User: A tryptophan sits beside a tyrosine in a loop of my target, a transglycosylase SLT domain-containing protein from Kutzneria. What makes a better minibinder against it?

Target: MIQALSRLAAVAASALLAGSVPGAVPPAHVQASAPVEHEKCKSVSRSEGDQYSAAQLAKLAKDAGFTGDGLVNAVAVALAESSGFTHALLVNENCTRDRGLWQINDYWHPEVTEQQAFDPVENAKAAFDISSQGANWDQWSTWESGAYKDYLPDAEQAVHTPA

Starting binder: DIPYKSFTKKEAKEVRKLAKRFSKLYMKVKKSLSDQEKADFETIFMVLYRVTLYFDEAERLGYDGDVAVPEAQYNVVMELAEIMQ

Modelled complex:
Amino acid sequence: MIQALSRLAAVAASALLAGSVPGAVPPAHVQASAPVEHEKCKSVSRSEGDQYSAAQLAKLAKDAGFTGDGLVNAVAVALAESSGFTHALLVNENCTRDRGLWQINDYWHPEVTEQQAFDPVENAKAAFDISSQGANWDQWSTWESGAYKDYLPDAEQAVHTPA
Amino acid sequence: DIPYKSFTKKEAKEVRKLAKRFSKLYMKVKKSLSDQEKADFETIFMVLYRVTLYFDEAERLGYDGDVAVPEAQYNVVMELAEIMQ
């Protein structure tokens, strides 16, 4: 397997240089042909879409399967990552994008479609899977930095207060 | 002129499943890989990522037909699928 992947990687590197010319079918997007490694993107942060409150995030996360401390942490992380905006978008310098309530990265999680990432229910389900059911938040920068802690009081209140 | 090949909507779903399986494999073995082996995985994964951007754009625009991608990238996806079976 590793030998086959090594040979495929050489082909893949060459293939990244292709892919700038529109095809005969209407492609979903027709962009300049520059490979990702030849482009740099300005870091851009946008807060768009509906804004979910801590209480709304708690219901959303509970419905996705989060429980216990994982539920509280899920609400705090969402507030820290997106401020509750369903269409929150961060464009990273490498042109990858962090998307939606839990800022699901499109490079590391290509199984999550753009439509799913900006859908609150689907974004929460993705966060539940990626966080190992709320047990592991190491992929989230606000968890690693500790910024999520600023939101723990709001998250605790939201989770433990009946709607 | 760069030749293109198309994925059907059903095939695009299978490509996303392949990308998830490959990402999980990478995360499982990453600590045991050399730096070159890590770069090899990430280069292949970058092709998968680029291909899924075509799928995401089609969905955003409401385009329901087959999605054209550069043939070289199509072939990488198909060869990876064979290796991963």

Model: That tryptophan is W108, and the site spans its loop and the target's largely hydrophobic N-terminal helix. The structures and changes in binding described here are all computed, not measured.

User: What does R50→I do in the binder's second helix?

Model: Computed binding goes down. Arginine rests against target L16, which the shorter isoleucine only grazes. Binder R60 also loses its salt bridge to target E114, so the starting design remains the running best.

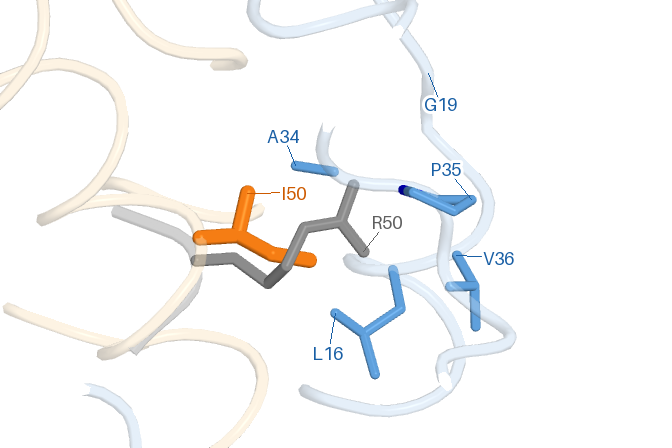
R50→I near target L16 and G19, with the old side chain gray, the new one orange and target residues blue. In every panel, a dashed line is a polar contact in that particular model; some don't hold up in repeat predictions, and the text doesn't count them.

User: And E57→R, further along that helix?

Model: It ranks lower and is dropped. Glutamate has no lasting target contact, and arginine merely brushes target P22 and its neighbours. Binder Y54 gains contact with that proline, but binder Y49 loses its hydrogen bond to target D106, possibly the greater cost.

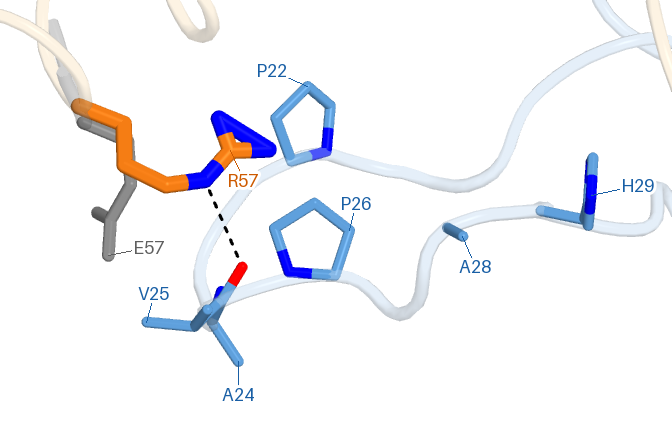
E57→R beside target P22, A24, V25 and P26.

User: What about Y63→G, in a binder loop?

Model: This is a large predicted gain, and it becomes the running best. Neither residue holds onto the target, so direct contacts don't explain it. Glycine's flexibility may let the binder settle differently: its T43 and M46 now reach target V36 and H38, respectively.

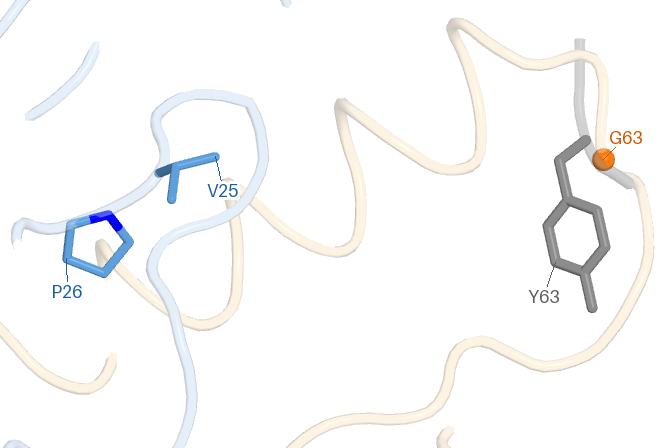
Y63→G with target V25 and P26.

User: How does F45→M fare in the second helix?

Model: Predicted affinity is higher, and the mutation is kept. Phenylalanine lies against target Y107, W108 and P110; methionine retains only the aromatic partners, and the binder's new contacts with target V36 and H38 disappear. A flexible chain may fit those rings better.

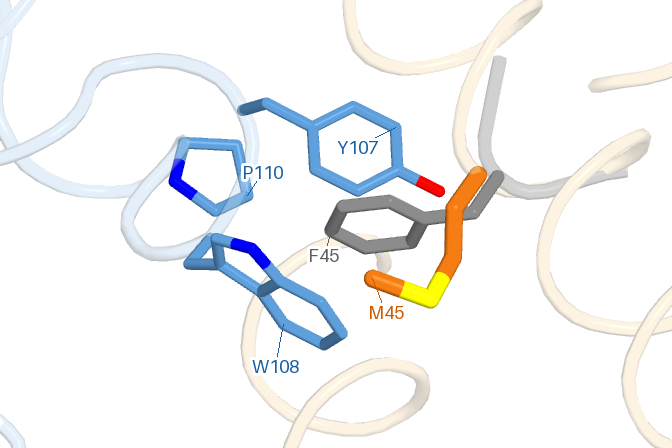
F45→M beside target Y107, W108 and P110.

User: And next door, M46→E?

Model: Computed binding goes down sharply, so methionine stays. It bridges target L16 and Y107, whereas glutamate touches only L16. The binder shifts, and its R16 and A19 lose interactions with target P110. A charge probably suits this hydrophobic spot poorly.

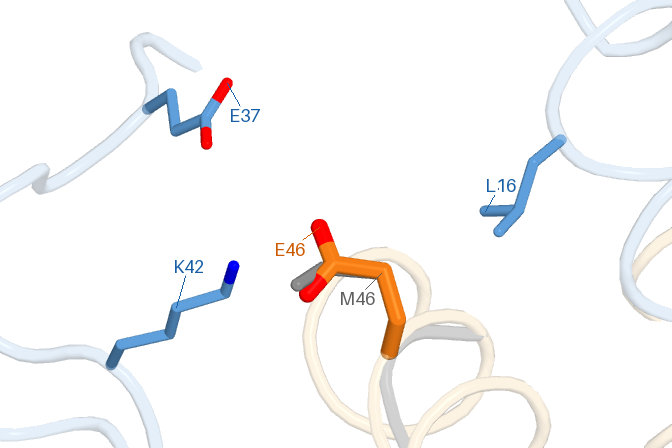
M46→E near target L16, E37 and K42, with the old binder overlaid on the new pose.

User: What happens with M27→K in the first helix?

Model: It ranks about the same. Lysine preserves methionine's contact with target W108 and adds a hydrogen bond to target Q139, without evident benefit. A tied step leaves the running best as it is.

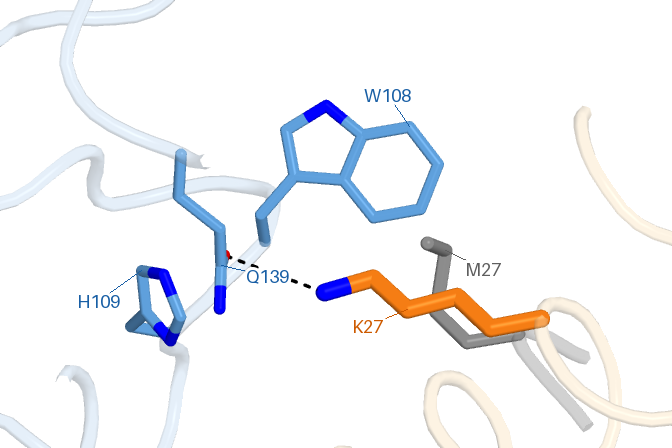
M27→K with target W108, H109 and Q139.

User: V47→A, back in the second helix?

Model: Predicted affinity hardly moves. Valine touches target A12 and L16, while alanine keeps only L16. Binder D40 also loses its hydrogen bond to target S6, so this region seems to tolerate some loosening.

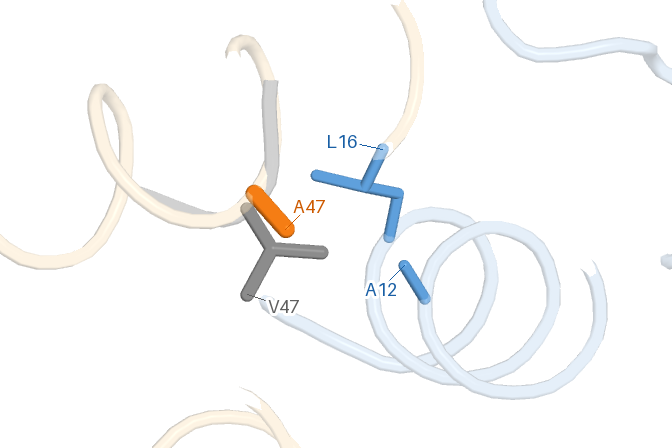
V47→A beside target A12 and L16.

User: What does E57→A do?

Model: Computed binding stays level. Alanine skims target P22 and G23, where glutamate has no stable partner. Elsewhere, binder K20 gains a hydrogen bond to target H109 while binder E42 loses its backbone bond to target Y107, perhaps an even trade.

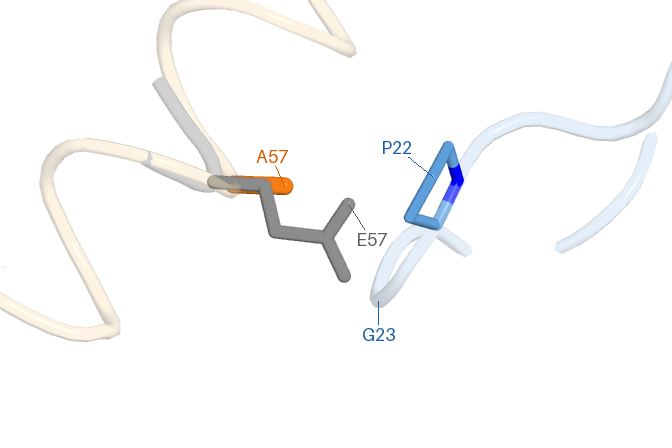
E57→A near target P22 and G23.

User: And R16→K in the first helix?

Model: That step brings a large predicted loss and is discarded. Arginine hydrogen-bonds to the backbone of target P110 and leans on target T113; lysine makes no persistent contact. Binder Y26 and M45 also lose target W108, although other contacts with that loop form. With charge unchanged, arginine's reach and branched hydrogen-bonding tip are probably what count.

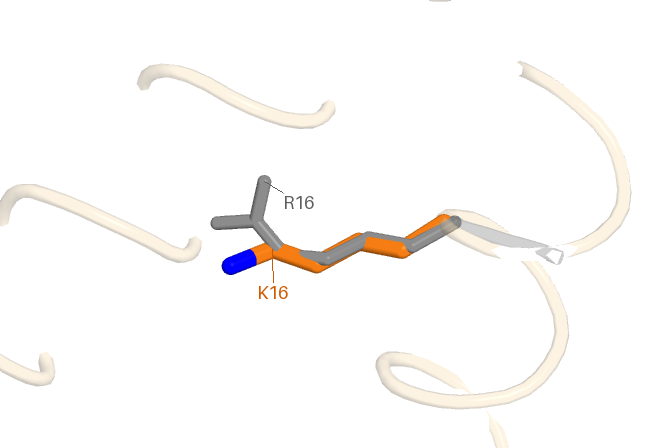
R16→K with the old binder overlaid on the new pose and no target residue close enough to draw.

User: How about I44→T in the second helix?

Model: The ranking is essentially unchanged. Isoleucine nestles against target L5, L8 and A9, while the smaller, polar threonine only brushes target L8, A9 and A12. The contacts don't explain why this is tolerated.

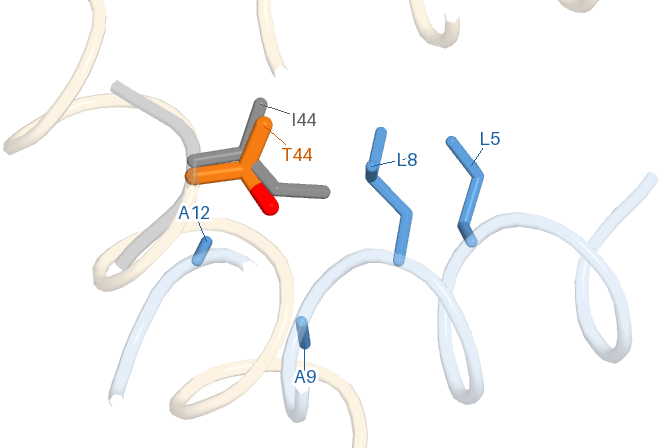
I44→T among target L5, L8, A9 and A12.

User: E79→D, in the third helix?

Model: There is no clear predicted gain or loss. Glutamate lies along target L8, which the shorter aspartate scarcely reaches, suggesting that this contact contributes little.

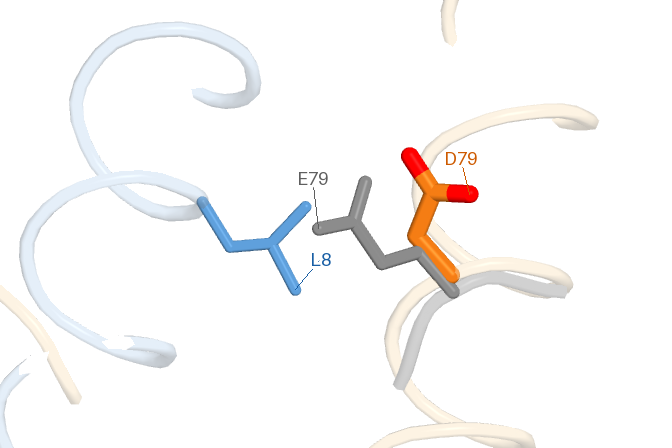
E79→D beside target L8.

User: What about E57→D?

Model: It ranks alongside the running best. Neither acid engages the target steadily. Since alanine ties too, negative charge seems unnecessary here, and arginine's trouble may be its length or positive charge.

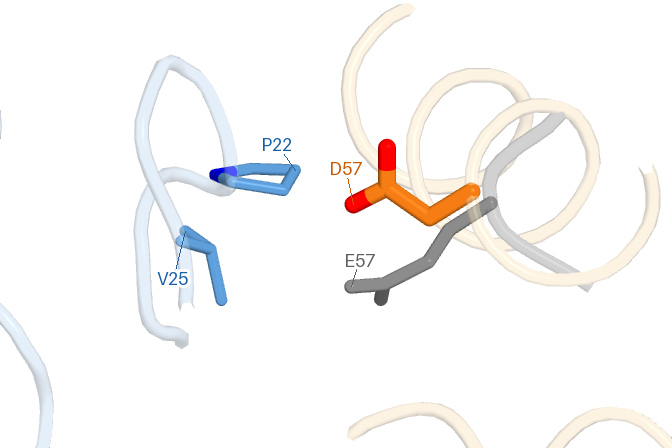
E57→D near target P22 and V25.

User: And S23→I in the first helix?

Model: Computed binding goes up, making this the running best. Serine hydrogen-bonds to the backbone of target W108; isoleucine gives that up to sit against both W108 and target P110. Covering their rings with a hydrophobic side chain is probably worth more than a bond that water could also supply.

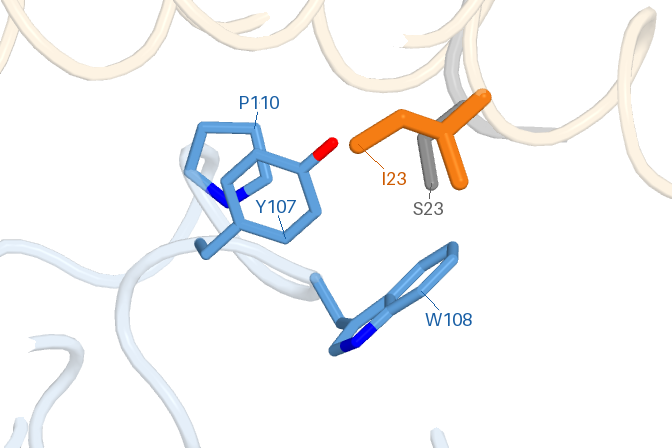
S23→I with target Y107, W108 and P110.

User: What comes of Y54→F in the second helix?

Model: Predicted affinity is about the same. Tyrosine hydrogen-bonds to the backbone of target S20 and touches target P22; phenylalanine, lacking the hydroxyl, keeps neither interaction. Binder contacts with target A18 also go, so this stretch may contribute little.

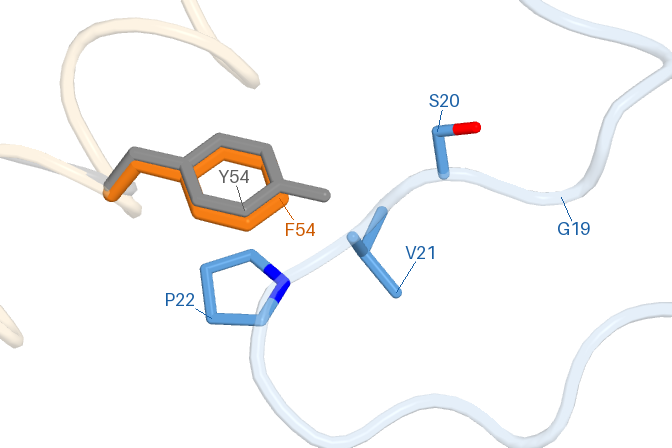
Y54→F beside target G19, S20, V21 and P22.

User: Y49→K, on the same helix?

Model: It ranks far lower, and tyrosine stays. Both residues contact target T96, D106 and Y107, but lysine trades the hydrogen bond to D106 for one to the backbone of target C95. Binder R16 also loses packing against target P110. The flat ring and its hydroxyl likely provide a fit that a flexible, charged chain cannot.

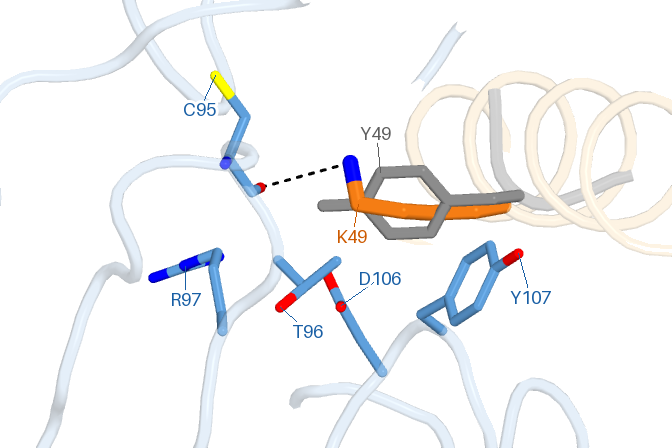
Y49→K among target C95, T96, D106 and Y107.

User: And A72→M in the third helix?

Model: Computed binding holds steady, so the mutation is not carried forward. Alanine touches target A15, and methionine reaches target S14 as well. There appears to be room here, but little reward for filling it.

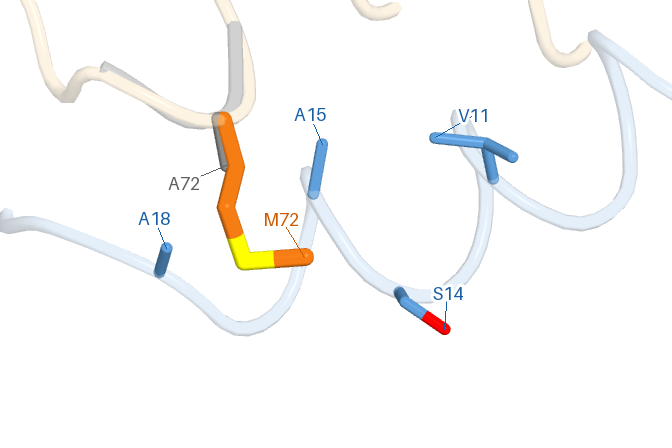
A72→M near target V11, S14, A15 and A18.

User: Which design is best overall?

Model: The one carrying Y63→G + F45→M + S23→I, which ranks far higher than the start and has a confidently predicted interface.

Final binder: DIPYKSFTKKEAKEVRKLAKRFIKLYMKVKKSLSDQEKADFETIMMVLYRVTLYFDEAERLGGDGDVAVPEAQYNVVMELAEIMQ

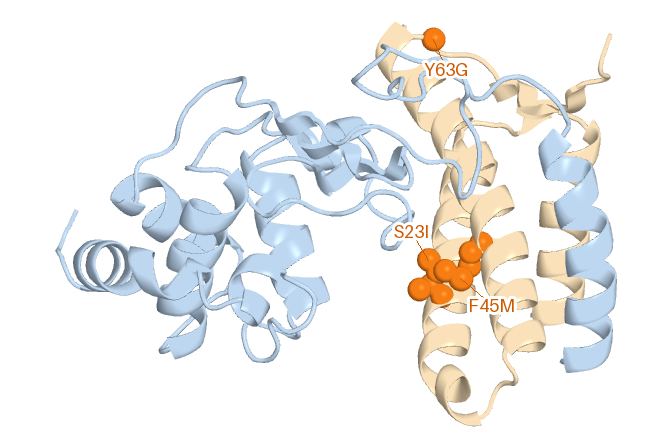
The final complex, with the target pale blue, the binder pale orange and side chains that differ from the start as orange spheres.

User: So what does this target want from a binder?

Model: The predictions favor a close fit around the target loop from D106 to P110. On the binder, that means arginine at 16 to bond with the loop's backbone, tyrosine at 49 to pack and bond with target D106, and hydrophobic side chains against the loop's rings: isoleucine at 23 and methionines at 45 and 46. They also favor glycine at binder position 63, apparently indirectly.

The binder's second and third helices cover the target's N-terminal helix, where individual mutations at binder positions 44, 47, 72 and 79 make little predicted difference. The predictions argue against lysine at 16 or 49, glutamate at 46, isoleucine at 50 and arginine at 57. Keeping a charge or adding a contact does not by itself secure computed binding; the shape and chemistry of the side chains facing the tryptophan loop appear to matter more.